A protein surface that mixes charged, polar and hydrocarbon groups sets a binder competing tasks: it must cover the nonpolar atoms while leaving the polar ones with either water or a new partner. The site on this Dabb family protein from Gemmatimonas sp. is such a surface, formed by helices lying beside strands. All structures and binding effects described here are computed, not measured.

Target sequence: MPMLVHAVYFWLRPDLSDDERASFESNLKALSAIPSQGCYIGTPASTDRPVIDRTYTWALVLLFRDMAEHDAYQVHPAHQQFVAQNKSRWSRVQIYDSE

Starting minibinder, 88 residues: SIERVRYIRKRFKSKEEIKETLKSAIRAFLSIAIGDANPDGTLTKEDKKILESLVDSADKLVDAYSDKFSDEQLVAIFLGISDSMDQV

A model of the two together, with the target as the first chain:
């Protein structure tokens, strides 16, 4: 079974306070504690060409061994808490799953 | 699907762990539902008090009735709740 790559891009609301932005970053980084094969969190890199979308605020890229590990992540209490605490803070989410 | 429920069930070591996951799903769902009643999607101080009261009641119901359900039935319930939220 090929590894599942779960790539999530968040656009935060522009009207968030500094405290709300810091809270989002901290909550997002806490997702790295959920079992996976790799968890990468970052912001747009300095690369800048028309094909590069630099408009997102945060990226979360997870590697899973299989769909079962992905599904366990989706229902993990830390993920549930993240969604509940932060859904109001983003205006857009884009997900790309590949394998 | 029934296969998805079975695979997720295998990731849990005990019924207590499944119960805690269900409680967490209910809290997340209630938090979102209460926030959705507000224009900006956030919880006021009063909303947070209501949330904690509802969560306390839901936790007690889970504790009181979870033994009437199989582990797979409990997993199916929290999957349904989790699937109703925007997953990331």
């Amino acid at each position: 079974m090929p590894m599942l790559v779960h790539a999530v891009y968040f656009w935060l609301r522009p009207d968030l306070s500094d405290d709300e932005r810091a809270s989002f970053e901290s909550n997002l980084k806490a997702l790295s504690a959920i079992p996976s094969q790799g968890c990468y969190i970052g912001t747009p890199a300095s690369t800048d060409r028309p094909v590069i979308d630099r408009t997102y605020t945060w990226a979360l890229v997870l590697l899973f061994r299989d769909m079962a590990e992905h599904d366990a992540y989706q229902v993990h209490p830390a993920h549930q808490q993240f969604v509940a605490q932060n859904k109001s803070r983003w205006s857009r989410v884009q997900i790309y799953d590949s394998e | 699907s029934i296969e998805r429920v079975r695979y997720i069930r295998k990731r849990f070591k005990s019924k207590e762990e499944i119960k805690e996951t269900l409680k967490s799903a209910i809290r997340a769902f209630l938090s979102i539902a209460i926030g959705d009643a507000n224009p900006d999607g956030t919880l006021t101080k009063e909303d947070k008090k209501i949330l904690e009261s509802l969560v306390d009641s839901a936790d007690k119901l889970v504790d009181a009735y979870s033994d009437k359900f199989s582990d797979e039935q409990l997993v199916a319930i929290f999957l349904g709740i989790s699937d109703s939220m925007d997953q990331v």

The binder's first helix meets the target around Ala68 and Asp71, and its second runs from target Pro77 to Lys87. The binder's last residue, Val88, sits among target Val8, Phe10, His79, Phe82 and Trp90. Each design below alters the running best, initially this starting binder, and is compared with it.

I8N, in the first helix, ranks worse. Isoleucine rests against target Asp71, whereas the asparagine design cannot be placed reliably. Losing hydrocarbon at this contact is a plausible cause, though no dependable structure supports it.

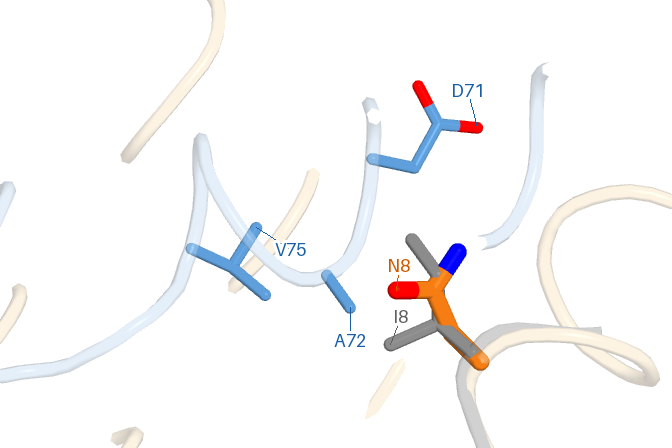
I8N is shown with the old side chain in gray, the new in orange, and target Asp71, Ala72 and Val75 in blue. Each close-up shows one of several predicted models, with close polar atoms joined by dashes; the description keeps to bonds found in a majority of the models.

Y7A, one position earlier, is predicted to improve binding and becomes the running best. Both tyrosine and alanine only graze target Ala68, but binder Arg11 gains contact with target Ala72. Removing the ring may let the helix settle more favorably.

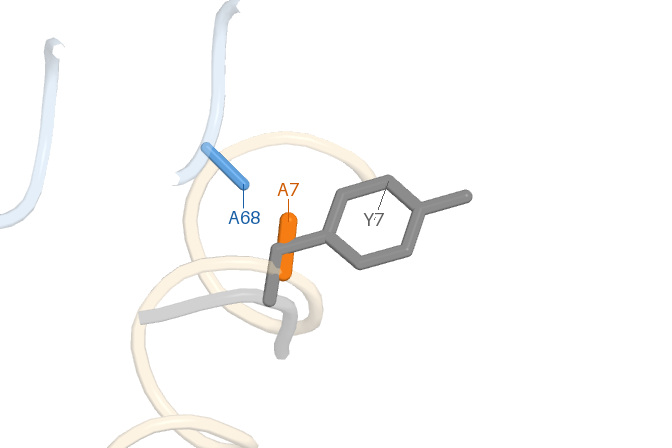
Y7A is shown beside target Ala68.

The loop change D40Y ranks worse. Aspartate lies at the fringe of target Arg13 and Ser88, and tyrosine leans against Arg13. Binder Arg11 gains a salt bridge to target Glu69, but binder Val88 loses target Val93, suggesting that peripheral gains come at the expense of the terminal fit.

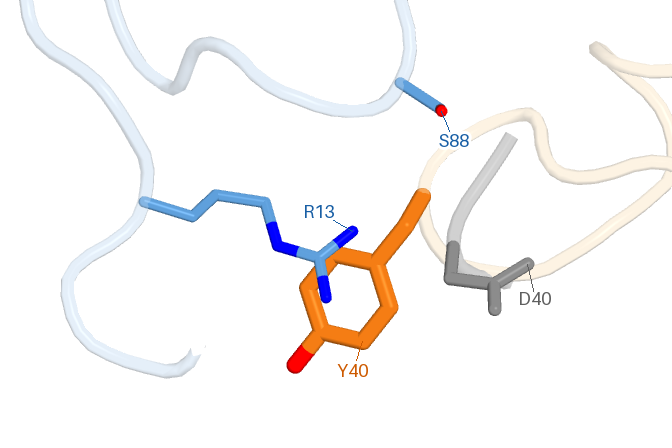
D40Y is shown near target Arg13 and Ser88, with the old binder superimposed on the new pose.

I32E/D40Q ranks far worse. Binder Ile32, in the second helix, had covered target Val83, Ala84 and Lys87, while binder Asp40 was marginal; the new design has no trustworthy placement. A carboxylate would be costly to bury against that hydrocarbon, although the two changes are not separated.

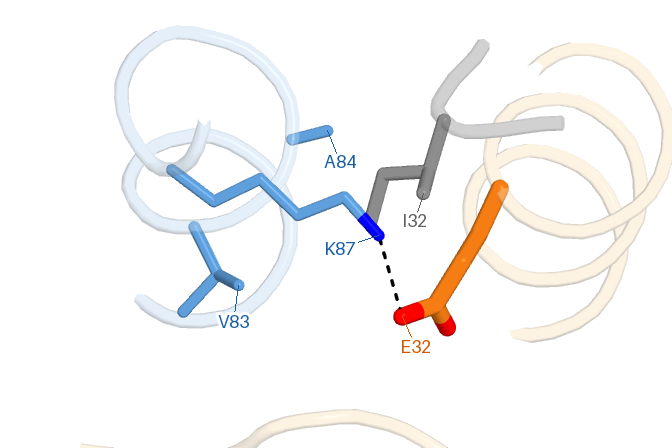
I32E is shown with target Val83, Ala84 and Lys87.

I32M is predicted to impair binding. Methionine keeps target Ala84 and Lys87 but loses Val83, and a salt bridge from binder Arg11 to target Glu69 does not compensate. Isoleucine's branched shape seems to matter in addition to its nonpolar character.

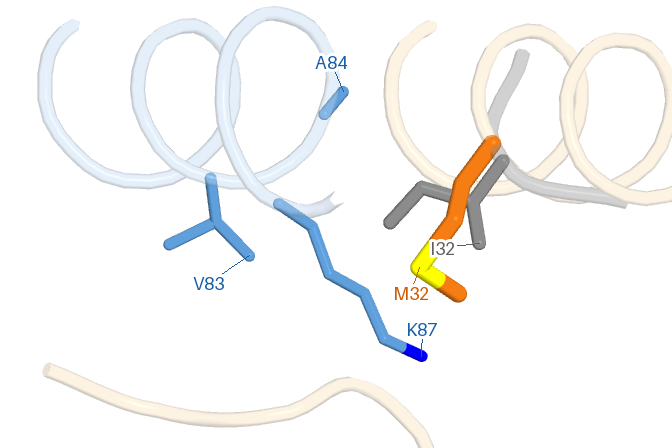
I32M is shown with target Val83, Ala84 and Lys87.

With D36P/D86T, the design ranks worse. Binder Asp36 had formed a salt bridge with target Lys87, whereas proline merely brushes target Ser88 and may also strain the second helix. In the binder's terminal loop, threonine contacts Lys87 as aspartate did. The lost ion pair is a likely contributor, but neither change is tested alone.

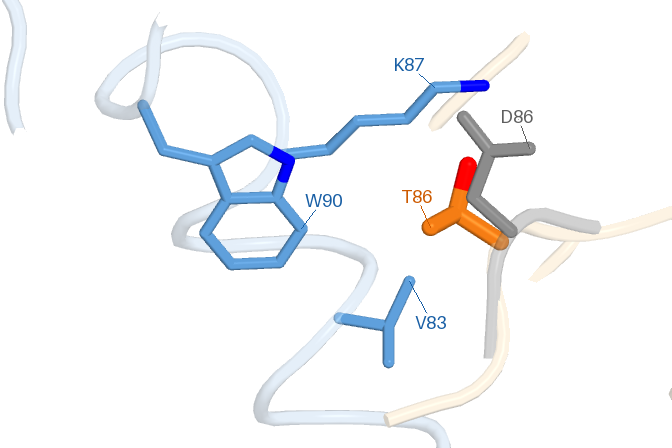
D86T is shown with target Val83, Lys87 and Trp90.

Q87T, in the terminal loop, leaves the ranking about the same and is not kept. Glutamine lies against target Gln74 and His79; threonine retains His79 and hydrogen bonds to Gln74. Binder Val88 loses its backbone hydrogen bond to target Tyr73, and binder Arg11 approaches both Glu69 and the like-charged Arg65 on the target. These effects may cancel.

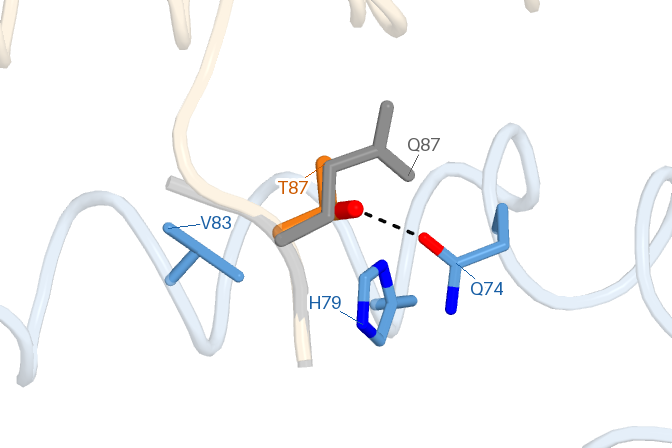
Q87T is shown with target Gln74, His79 and Val83.

G41S/Q87F, a pair of loop changes, ranks worse. Serine, like glycine, hardly reaches target Ser88, and phenylalanine keeps glutamine's partners, target Gln74 and His79. Although binder Ser82 gains a hydrogen bond to target Gln80, binder Val88 loses its hold on target Tyr73 and Val93, which may account for the decline.

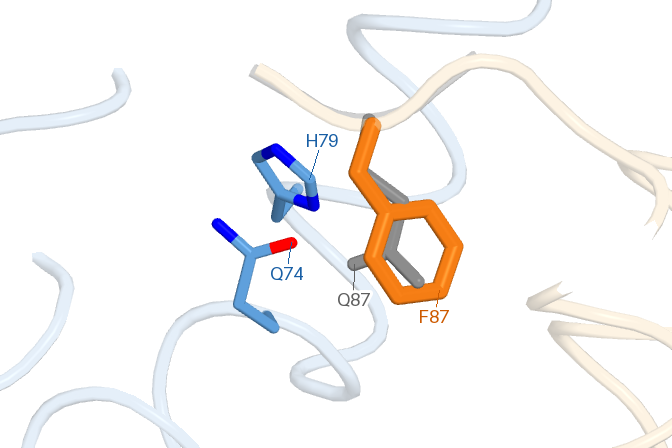
Q87F is shown beside target Gln74 and His79.

R11L has little effect on predicted binding, and arginine stays. The contacts of this first-helix position shift from target Glu69 and Ala72 to Ala68 and Ala72, while binder Val88 loses target Val93. A positive charge appears dispensable here.

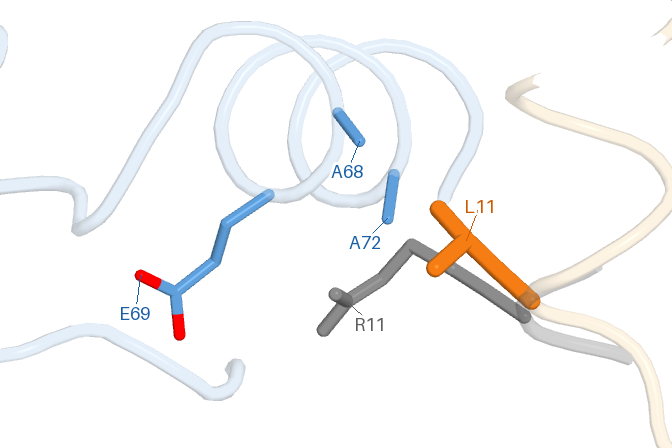
R11L is shown with target Ala68, Glu69 and Ala72.

D86P ranks better and is carried forward. Aspartate met only target Lys87, whereas proline also reaches Val83 and Trp90. Its nonpolar ring suits those neighbors and may restrain the terminal loop. Nearby, binder Ser82 gains target Val75 and binder Gln87 gains a backbone hydrogen bond to target Gln74, although binder Val88 gives up one to target His79.

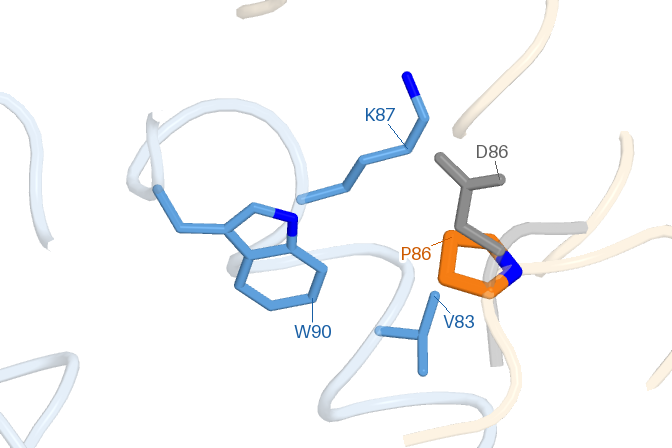
D86P is shown with target Val83, Lys87 and Trp90.

At the adjacent loop position, M85I is predicted to impair binding. Methionine only skims target Gln80, and isoleucine has no persistent partner. Binder Pro86 loses target Trp90, however, and the contacts just gained by binder Ser82 and Gln87 disappear. Branching close to the backbone may reshape the loop.

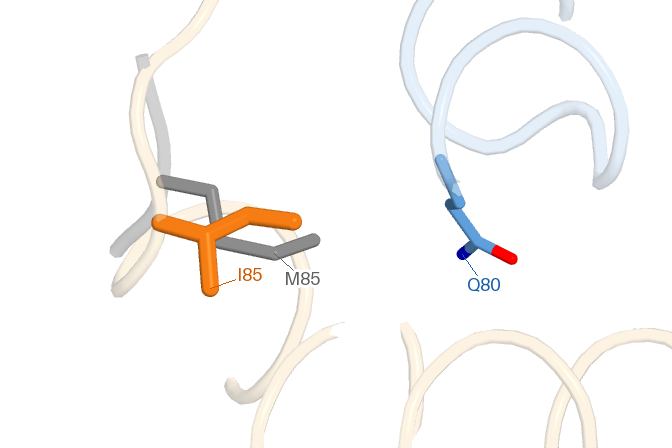
M85I is shown near target Gln80.

S24N/S82K ranks far worse. Binder Ser24, in the second helix, had touched target Pro77 and hydrogen bonded to Gln80. Binder Ser82, in the fourth, had touched target Val75 and bonded to the backbone of Gln74. No reliable arrangement emerges with the replacements, so crowding at either position remains a conjecture.

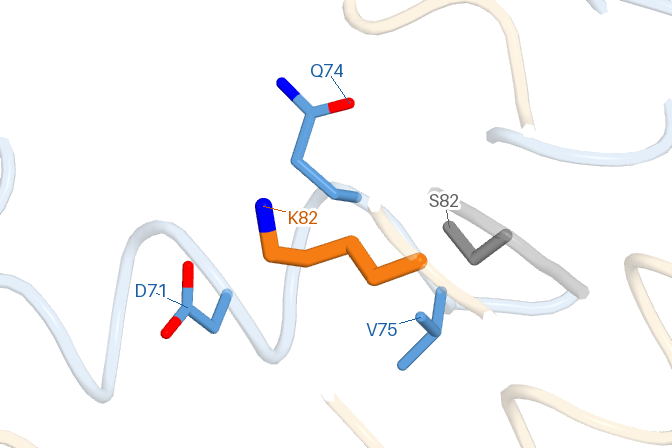
S82K is shown with target Asp71, Gln74 and Val75.

S82Y is predicted to impair binding severely. Tyrosine still contacts target Val75 and hydrogen bonds to Gln74, but the binder's terminal loop loosens: Pro86 loses target Trp90, Gln87 its backbone bond to target Gln74, and Val88 target Val8. A small residue at binder position 82 seems necessary for that loop to seat.

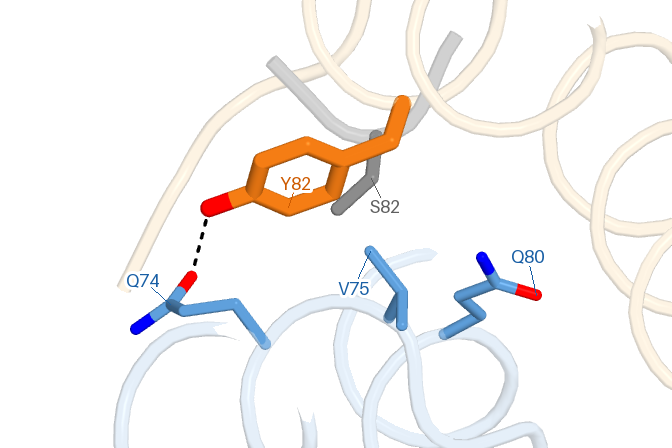
S82Y is shown with target Gln74, Val75 and Gln80.

V88F, at the binder's terminus, ranks far worse. Valine nestles among target Val8, Phe10, His79, Phe82, Trp90 and Val93, with backbone hydrogen bonds to His6 and Tyr73. Phenylalanine instead lies against target Val83, Trp90 and Val93, its backbone bonds move to Gln74 and His79, and binder Ser82 disengages. The pocket appears too small for the ring.

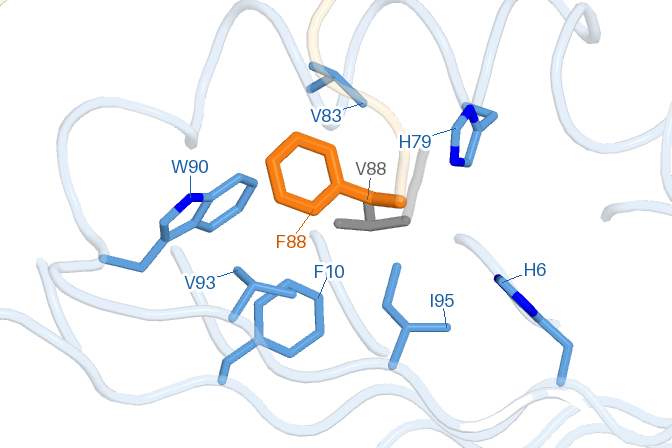
V88F is shown among target His6, Phe10, His79, Val83, Trp90, Val93 and Ile95.

R11K ranks about level with the running best and is not retained. Lysine keeps contact with target Glu69 and Ala72 and adds Ala68, but lacks the salt bridge and approaches target Arg65. As with leucine, a stretch of hydrocarbon seems sufficient.

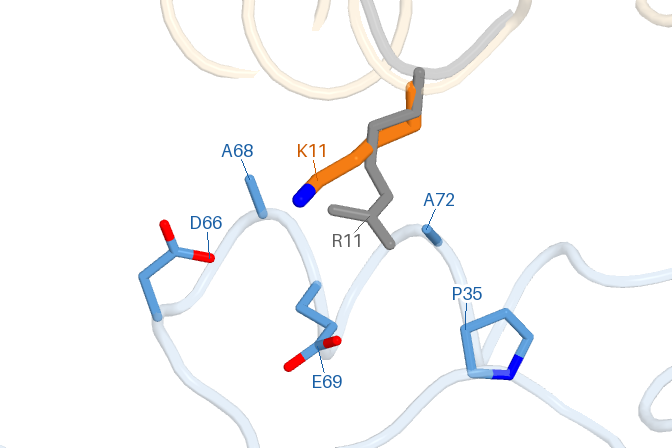
R11K is shown with target Pro35, Asp66, Ala68, Glu69 and Ala72.

I8L/S31Q is predicted to improve binding, and both changes enter the running best. Leucine extends isoleucine's contact with target Asp71 to Ala72 and Val75. In the second helix, glutamine rests on target Ala84 and hydrogen bonds to its backbone, where serine scarcely reached. Binder Thr21 and Leu79 also gain target Val75 and Asp71, respectively. Either change, or both, may produce the closer fit.

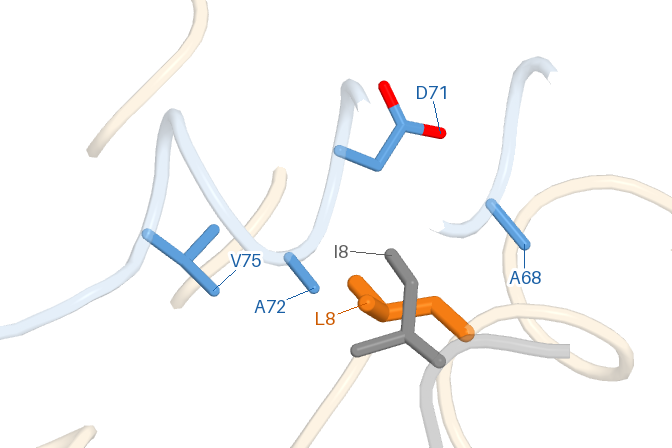
I8L is shown with target Ala68, Asp71, Ala72 and Val75.

E52D, in the third helix, leaves predicted binding essentially unchanged and is set aside. Neither acid makes lasting contact with the target, and the charge is preserved.

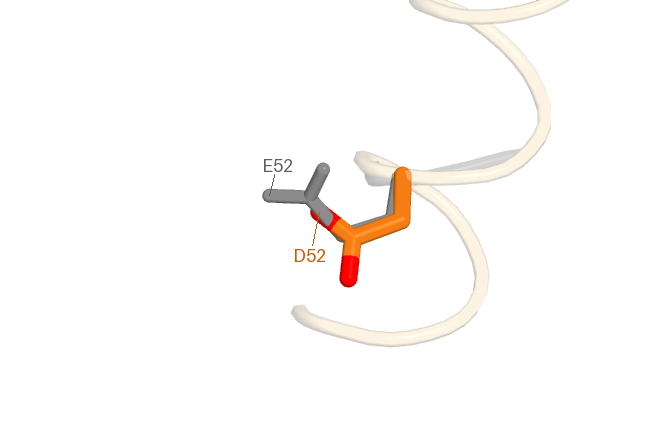
E52D is shown with no target residue near enough to draw.

With L8Y, the design ranks far worse. Tyrosine hydrogen bonds to the backbone of target Asp71 and keeps Val75, but loses Ala72. Binder Arg4 forfeits its salt bridge to Asp71, and binder Arg11 no longer lies against target Ala68 and Glu69. The bulky ring probably displaces the first helix.

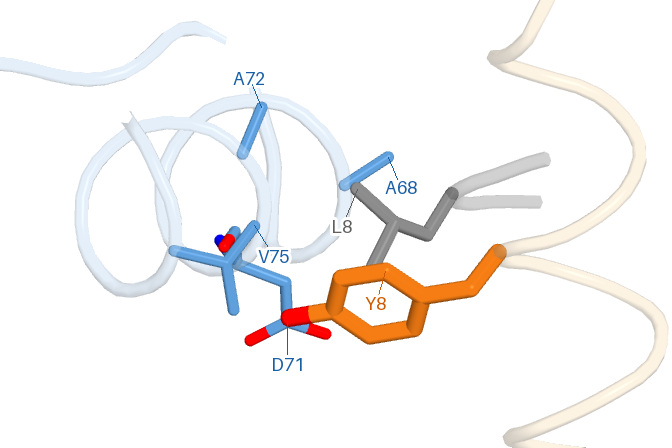
L8Y is shown with target Ala68, Asp71, Ala72 and Val75.

A25M/P86A is predicted to impair binding. In the second helix, methionine preserves a backbone hydrogen bond to target Gln80 and adds contact with it and Val75. Alanine only grazes target Val83, surrendering proline's contacts with Lys87 and Trp90. Binder Leu8 also loses Val75, and binder Ser82 and Gln87 lose their bonds to target Gln74. Crowding by methionine and a looser terminal loop are both possible causes.

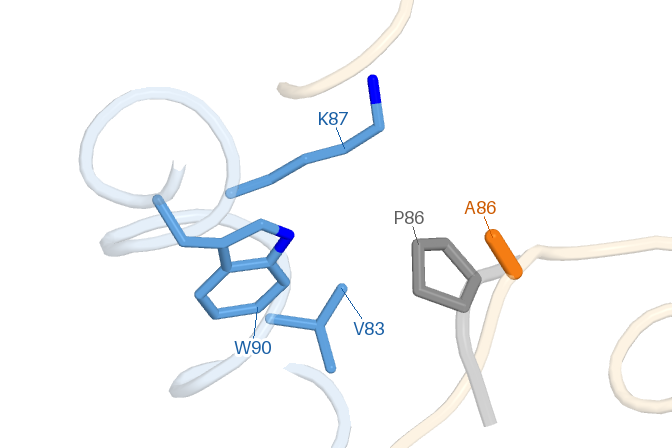
P86A is shown with target Val83, Lys87 and Trp90.

The best design overall carries Y7A/I8L/S31Q/D86P. It ranks far better than the start, and its interface is predicted with confidence.

Final sequence: SIERVRALRKRFKSKEEIKETLKSAIRAFLQIAIGDANPDGTLTKEDKKILESLVDSADKLVDAYSDKFSDEQLVAIFLGISDSMPQV

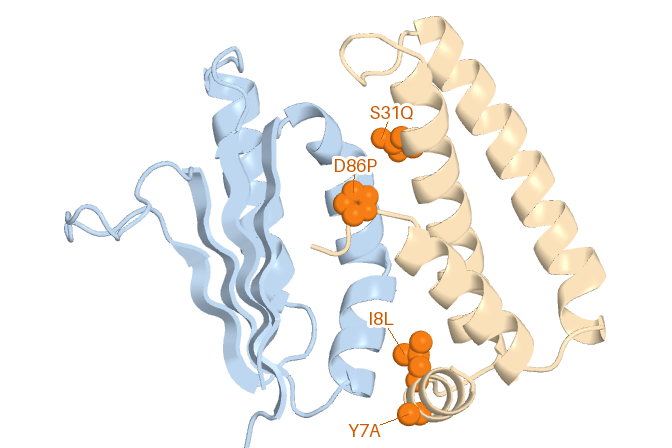
The final complex is shown with the target in pale blue, the binder in pale orange, and side chains that differ from the start as orange spheres.

The predictions favor a binder that fits this target with modestly sized nonpolar side chains: Val88 in the pocket over the target's strands, Pro86 against target Val83 and Trp90, Ile32 across target Val83 and Ala84, and an aliphatic residue such as Leu8 beside target Ala72 and Val75. Polar contacts surround these, with binder Arg4 and Asp36 pairing with target Asp71 and Lys87, and binder Ser24, Gln31 and Ser82 hydrogen bonding to target Gln80, Ala84 and Gln74, respectively.

On the binder, alanine is preferred to tyrosine at position 7 and methionine to isoleucine at 85, while positions 11, 52 and 87 tolerate some variation. The predictions disfavor aromatic rings at 8, 82 and 88, asparagine at 8, tyrosine at 40 and the tested replacements for Ile32. A new contact seldom pays if it unseats the terminal loop or the first helix.